Designing a nanobody against 5-hydroxyisourate hydrolase

How can a binder cover a surface that mixes oily side chains with charges of both signs? This site on 5-hydroxyisourate hydrolase presents leucines, valines and a tyrosine alongside a histidine, an arginine and an aspartate. Burying nonpolar groups is generally favorable, while polar groups need compensation for the water they lose.

Target sequence: MSTLSTHVLDAVSGNPATGMRVEVQSRSQTGADPQTVGSGTTNDDGRVAELVPEGLAPGDYRIVFATGEWFAAQGVTGFYPEVAITFTVDEERHYHVPVLLSPFAFSTYRGS

Starting nanobody: EVQLVESGGGLVQAGGSLRLSCVASGITISNHELAWYRQPPGNERDWVATIMGVVTVYADSVKGRFTVSRDNAKNTLYLQMNSLEPEDTATYYCWDYDDRIWGQGTLVTVSS

Predicted starting complex, target first:
Amino acid sequence: MSTLSTHVLDAVSGNPATGMRVEVQSRSQTGADPQTVGSGTTNDDGRVAELVPEGLAPGDYRIVFATGEWFAAQGVTGFYPEVAITFTVDEERHYHVPVLLSPFAFSTYRGS
Amino acid sequence: EVQLVESGGGLVQAGGSLRLSCVASGITISNHELAWYRQPPGNERDWVATIMGVVTVYADSVKGRFTVSRDNAKNTLYLQMNSLEPEDTATYYCWDYDDRIWGQGTLVTVSS
């Protein structure tokens, strides 16, 4: 079983994005509804160290960041009600899927 | 002992360039999330740039003039600073988000 973490930075300030809700959904074969397999809230470092405590089997997943409510809590107008990133788990390892977030742009990459 | 050591600072004329280095020892930083910060005289530390994986983001004040990069073989983070302005005068620090450690700083002075 694989493990999953994230880190969210506010790319305007370079500071951690604290208190952001994050949800992970499985993507089954074509036609099946996604299932929530884990969730968390970013801590003071902007991290959720273990998003799926039961582990991830091989497959496609979607990690969803509640960016809209986070922007609203900051008093900031942002473009993204949410940010959702689909990724593949195809070997047993730790996966890190972070986000560098601005009000009108974001970046992500596969970390370790 | 884990350390980050910055170098490459100095006195430079406005419009000039410098390249700063941050060498890590006691850890390997090739997969770490890293940043440059700067502290102008008498002011708080301001974020400059972040590199996470292959993704780079910059503070608005330096965008287009500064480039962050790393050399995994040398365990080193770089900041290339072009078109320097007197407002860039500061002590520059590297920061490792993973280990939460600061470097010692290197002073950059930009004269008119």

Residues are numbered sequentially along each chain, not by an antibody scheme. All structures and binding changes here come from computation, and none has been measured.

In the starting model, binder M52, V55 and V57 in the CDR2 loop cover a patch around target L100, and framework W47 lies against the target loop from A11 to G14. Binder E33 in CDR1 forms a salt bridge with target R47, and binder R100 in CDR3 forms one with target D45. Each trial modifies the reference, meaning the best design so far, and is judged against it.

Trial 1. What does T50→V in CDR2 do? Result: Predicted binding is much weaker, and the reference stays. Binder T50 only grazes target L9 and L100, yet with valine the nanobody cannot be placed reliably. Valine is about the same size but lacks the hydroxyl, and the sparse contacts do not explain so large a loss.

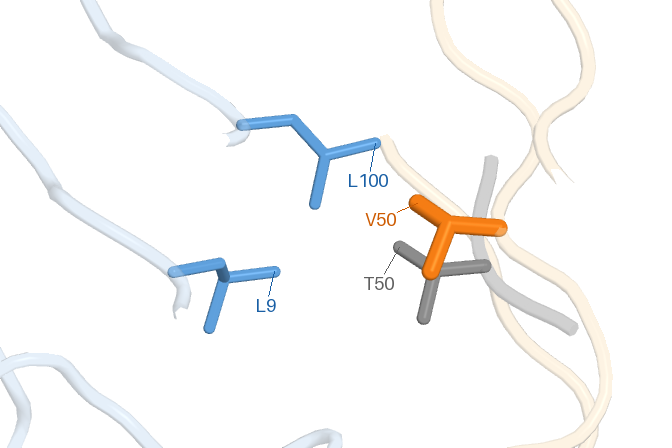
T50→V near target L9 and L100, with the old side chain gray, the new one orange and target residues blue. The close-ups each come from a single predicted structure, whose polar contacts are dashed; a bond that most other predictions lack is treated as absent in the text.

Trial 2. What follows from E33→D, G53→V and R100→T, one in each CDR? Result: The variant has much weaker predicted binding and is dropped. In the reference, binder E33 hydrogen-bonds to target H7, H96 and Y109, binder G53 brushes target Y109, and binder R100 pairs with target D45. The variant has no dependable binding geometry, and no single replacement can be blamed.

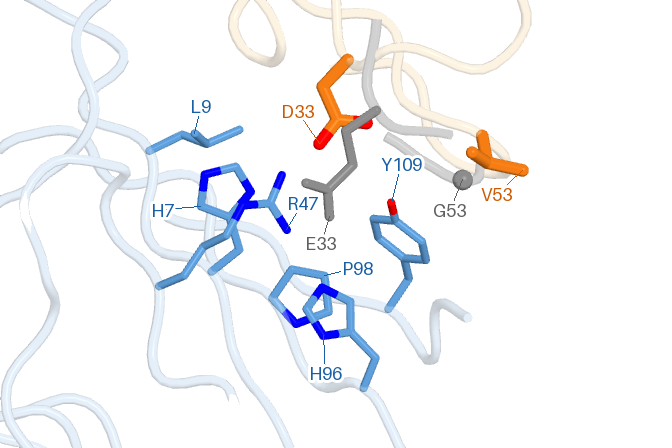
E33→D and G53→V, with target residues including H7, R47, H96 and Y109.

Trial 3. How does the design fare with N31→D in CDR1 and R100→K in CDR3? Result: Predicted binding is stronger, and both replacements enter the reference. Binder N31 hydrogen-bonds to target S112, which D31 hardly reaches. Binder K100 keeps the positive charge, packing and salt bridge that arginine offers target D45. These contacts do not account for the gain or show which replacement supplies it.

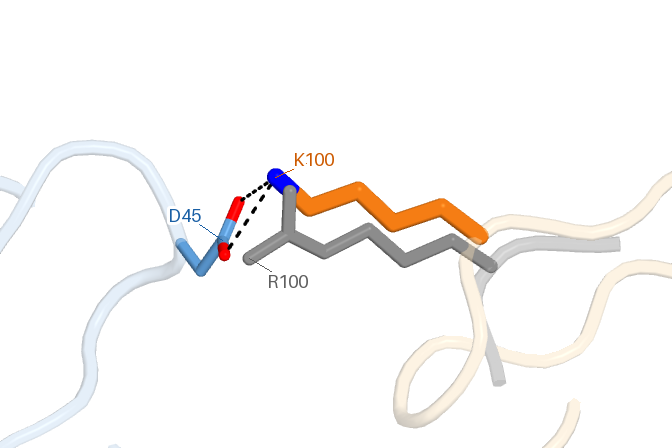
R100→K beside target D45.

Trial 4. What happens when E33→T, G53→T and D98→F are combined? Result: Predicted binding weakens sharply, so none is kept. In the reference, binder E33 and CDR3 residue D98 both form salt bridges with target R47, and the backbone of binder G53 hydrogen-bonds to target Y109. No credible complex emerges for the variant. Removing both acids near an arginine may be costly, but so may losing the glycine.

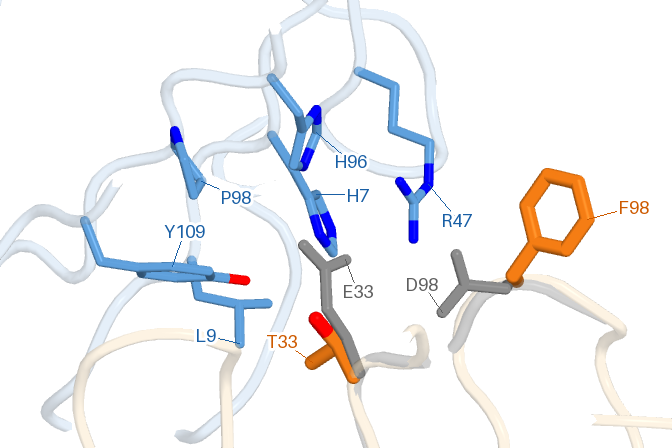
E33→T and D98→F, overlaid on the earlier design's pose, near target H7, R47, H96 and Y109.

Trial 5. What is the effect of G53→N alone in CDR2? Result: Predicted binding is much weaker, and glycine stays. Binder N53 rests against target Y109 but loses the backbone hydrogen bond to it, while binder M52 loses contact with target H7. Glycine can adopt backbone angles that other residues resist, which may be what lets this loop make the bond.

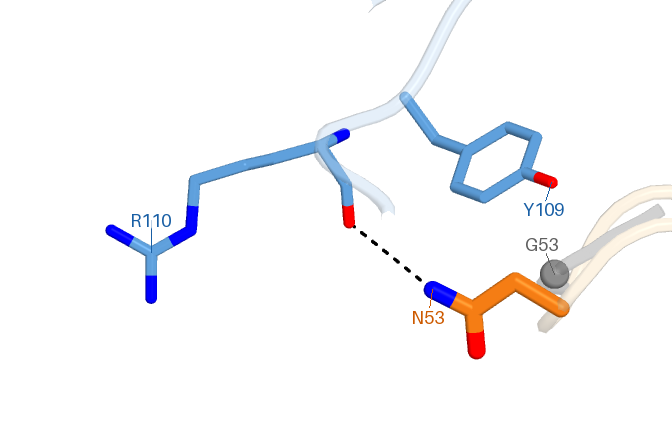
G53→N with target Y109 and R110.

Trial 6. How does V54→P, at the next CDR2 position, affect the design? Result: Predicted binding becomes much stronger, and P54 joins the reference. Binder V54 has no consistent contact with the target, whereas proline lies against target Y109. Proline rings generally pair well with aromatic rings, and its restricted backbone may also hold the loop in a suitable shape.

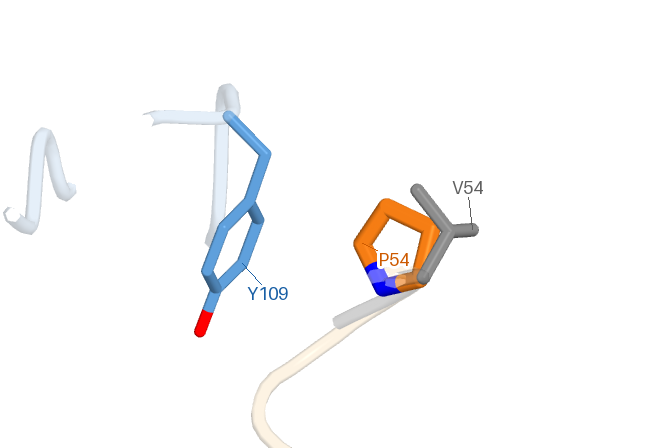
V54→P beside target Y109.

Trial 7. What do T50→K and M52→I do together in CDR2? Result: The pair gives much weaker predicted binding and is discarded. In the reference, binder T50 touches target L9, and binder M52 nestles among target H7, L9, P98, L100 and Y109. The variant's position on the target is uncertain. A charge beside leucine could be responsible, as could a branched side chain in place of flexible methionine.

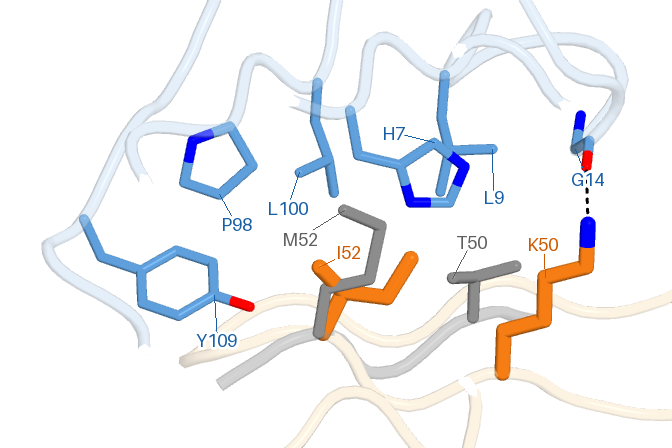
T50→K and M52→I among target H7, L9, P98, L100 and Y109.

Trial 8. What comes of E33→D, T50→A and D98→N? Result: Predicted binding is weaker, leaving the reference unchanged. The shorter binder D33 keeps its bonds to target H7 and R47 but loses those to H96 and Y109. Binder A50 only skims target L9, neutral N98 gives up the salt bridge to target R47, and binder M52 slips off target P98. Any of these losses may contribute.

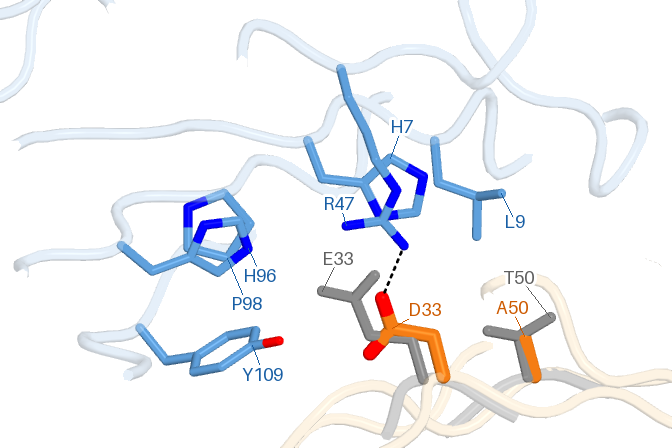
E33→D and T50→A near target H7, L9, R47, H96 and Y109.

Trial 9. What does V55→L in CDR2 do by itself? Result: The variant's predicted binding is weaker, so V55 remains. Binder V55 contacts target L100 and S107, and leucine extends this to T108 and Y109. However, binder E33 loses its hydrogen bond to target Y109, and binder T50 leaves target L9. In this setting, the larger side chain may fit only by shifting other parts of the interface.

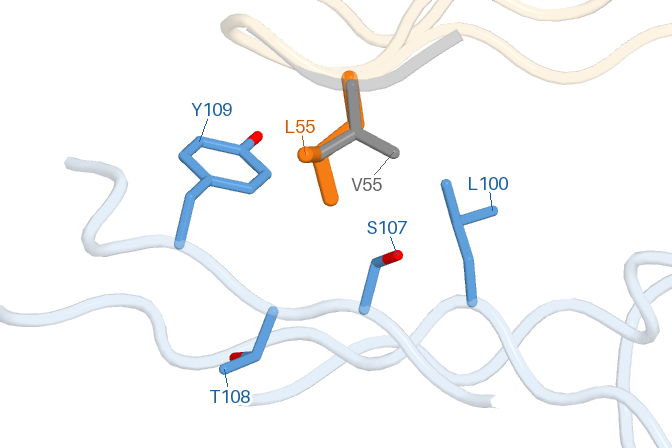
V55→L with target L100, S107, T108 and Y109.

Trial 10. How do M52→Y, P54→I and D98→E fare as a set? Result: Predicted binding is far weaker, and the set is rejected. The replacements alter the methionine lying over target L9 and P98, the proline against target Y109 and the acid paired with target R47. With no trustworthy placement for the variant, crowding by tyrosine and loss of the proline's constraint are only possible causes.

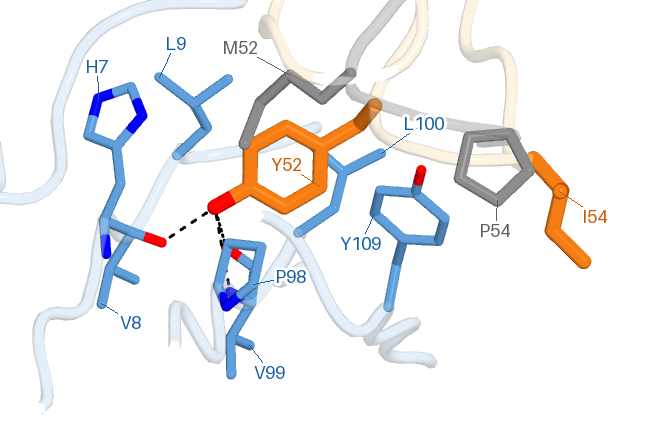
M52→Y and P54→I near target H7, L9, P98, L100 and Y109.

Trial 11. What is the outcome of E33→D and D98→N with V57→M in CDR2? Result: Much weaker predicted binding follows, and the reference holds. As in trial 8, binder D33 loses hydrogen bonds to target H96 and Y109, and N98 scarcely meets target R47. Binder M57 adds target L9 to valine's contacts with A11 and L100, while binder T50 loses L9. Methionine may crowd this patch, though its effect is not isolated.

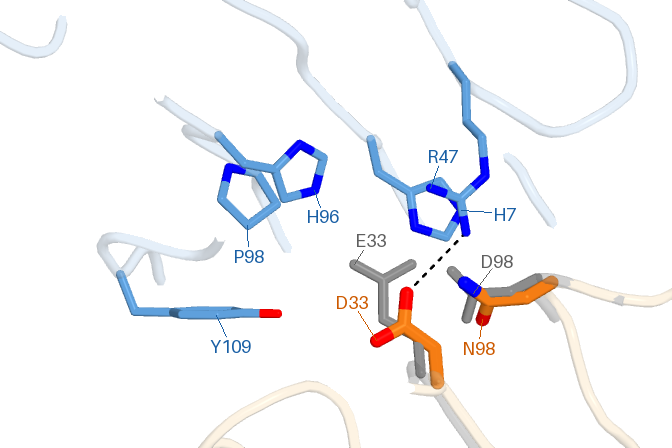
E33→D and D98→N with target H7, R47, H96 and Y109.

Trial 12. What happens with E33→K, P54→A and Y97→H? Result: Predicted binding is much weaker, and none carries forward. Binder Y97 in CDR3 lies against target H7 and L9 and hydrogen-bonds to the backbone of target G14. The variant yields no reliable complex for comparison. Binder K33 might repel target R47, but the proline and tyrosine are lost at the same time.

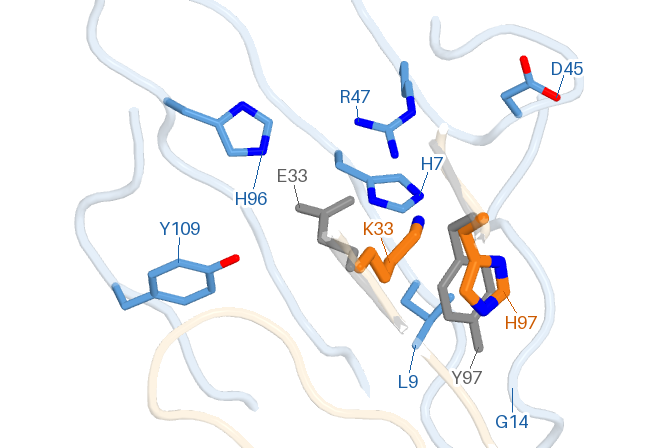
E33→K and Y97→H, overlaid on the earlier design's pose, near target H7, L9, G14 and R47.

Trial 13. What does pairing P54→I with V55→L do? Result: It makes predicted binding much weaker, so the reference stands. Binder L55 again reaches target T108 and Y109, and binder T50 again leaves target L9. Isoleucine loses the proline's contact with target Y109 and finds no lasting substitute. Since V55→L alone costs less, removing the proline probably explains the extra loss.

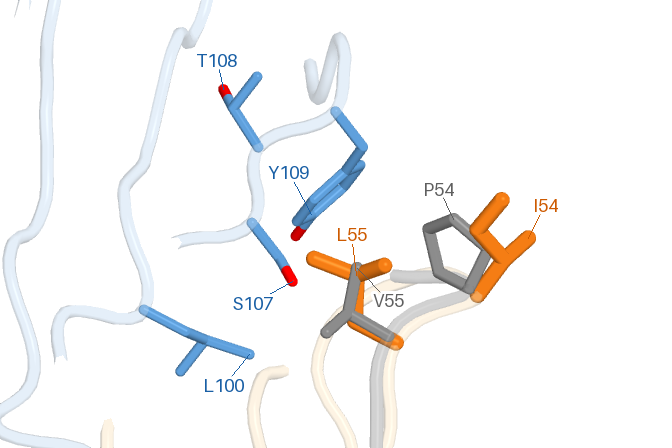
P54→I and V55→L beside target L100, S107, T108 and Y109.

Trial 14. How does the design respond to E33→P, V55→L and V57→A? Result: Predicted binding is stronger, and all three enter the reference. Binder P33 still touches target H7 but gives up glutamate's hydrogen bonds and salt bridge. Binder L55 adds target T108 and Y109, while A57 keeps target A11 and releases L100. Elsewhere, binder M52 gains target V99, binder Y97 shifts its packing from target H7 to G14, and binder T50 and K100 stop packing against target L9 and D45, respectively. Because V55→L alone is unfavorable, one or both partners must matter. Alanine may make room for leucine around target L100, or proline may spare the cost of burying a charge.

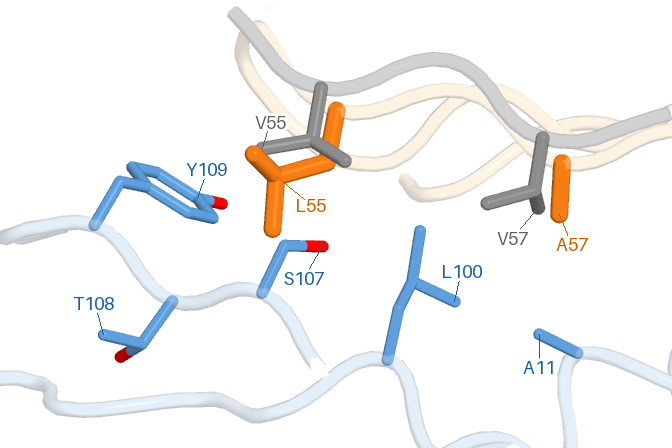
V55→L and V57→A with target A11, L100, S107, T108 and Y109.

Trial 15. What follows from P54→V and L55→V, the starting residues at these positions? Result: Predicted binding is much weaker, and P54 and L55 are retained. Binder V54 still touches target Y109, and V55 loses only target T108. Such small contact changes hardly explain the outcome, which suggests that proline contributes through loop shape as well as contact.

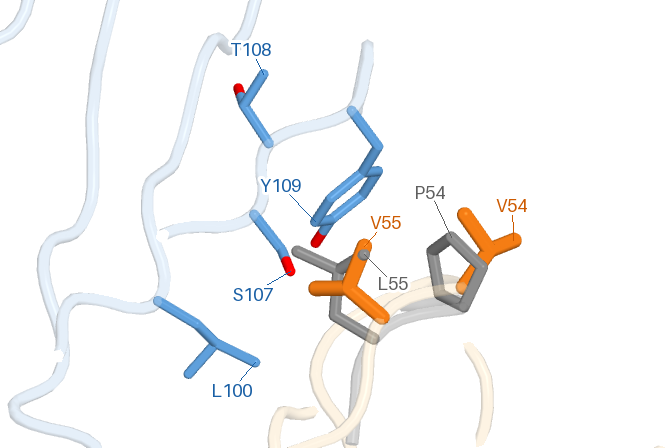
P54→V and L55→V near target L100, S107, T108 and Y109.

Trial 16. What do the aromatic replacements L55→F, A57→F and Y97→W do? Result: The combination has far weaker predicted binding and is set aside. In the reference, binder L55, A57 and Y97 already meet target L100, A11 and G14, respectively. The variant has no convincing placement. All three side chains grow, so crowding is plausible, but it cannot be assigned to one position.

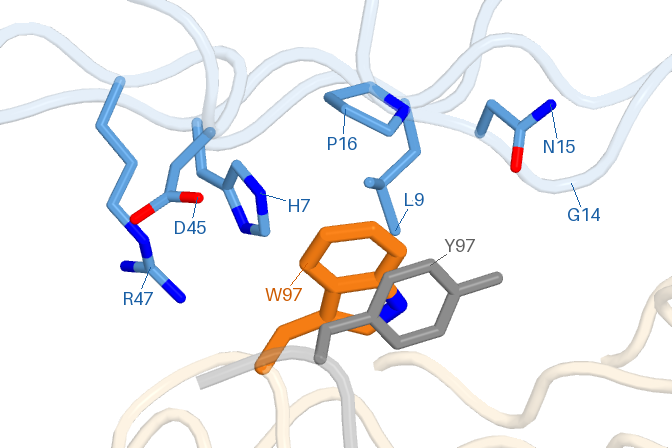
Y97→W among target residues including H7, L9, G14, D45 and R47.

Trial 17. What is the effect of L55→P in CDR2? Result: Predicted binding is essentially unchanged, and the reference keeps leucine. Binder P55 holds on to target L100, S107 and Y109 but not T108, while binder M52 trades target P98 for H7. The T108 contact therefore seems dispensable in this setting.

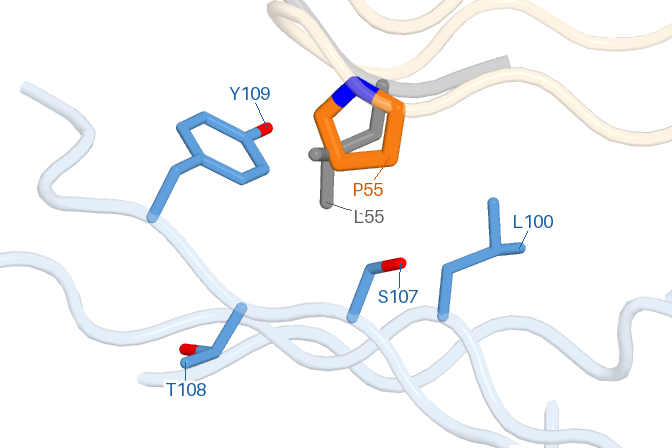
L55→P with target L100, S107, T108 and Y109.

The best design overall comes from trial 14, with much stronger predicted binding than the start and a confidently modelled interface. It carries N31→D, E33→P, V54→P, V55→L, V57→A and R100→K.

Final nanobody: EVQLVESGGGLVQAGGSLRLSCVASGITISDHPLAWYRQPPGNERDWVATIMGPLTAYADSVKGRFTVSRDNAKNTLYLQMNSLEPEDTATYYCWDYDDKIWGQGTLVTVSS

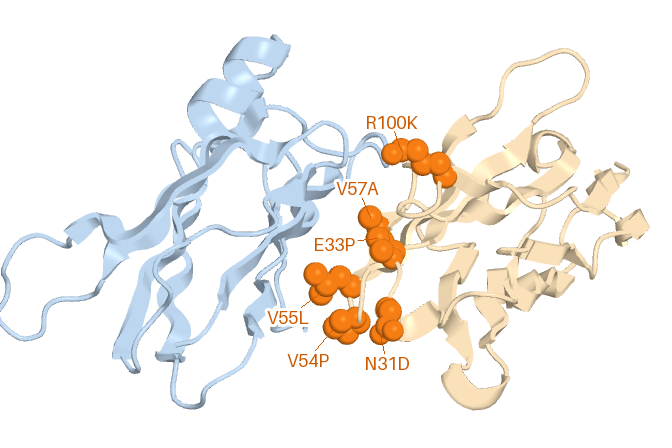
The whole final complex, with the target pale blue, the binder pale orange and side chains that differ from the start as orange spheres.

The predictions favor a closely fitted, largely nonpolar CDR2. The clearest evidence is for binder G53, whose backbone hydrogen-bonds to target Y109, followed by P54 against that same tyrosine. Flexible binder M52 covers target L9, P98, V99 and L100. Leucine and proline serve about equally at binder position 55 when P33 and the small A57 are present.

Around this core, binder W47 covers the target loop from A11 to G14, although no trial tests it, and binder Y97 supplies a ring against target L9 and a hydrogen bond to the G14 backbone. The favored design matches the target's charges with an acid at binder position 98 for target R47 and a base at binder position 100 for target D45. The polar contacts of binder E33 can be given up in at least one combination.

The predictions disfavor valine at binder position 50, asparagine at 53, and leucine at 55 introduced alone. Every combination that removes P54, replaces M52, Y97 or D98, or enlarges position 57 also has weaker predicted binding, though individual blame is less certain. A side chain that touches more of this target is not necessarily favored, so each should be judged together with its neighbors.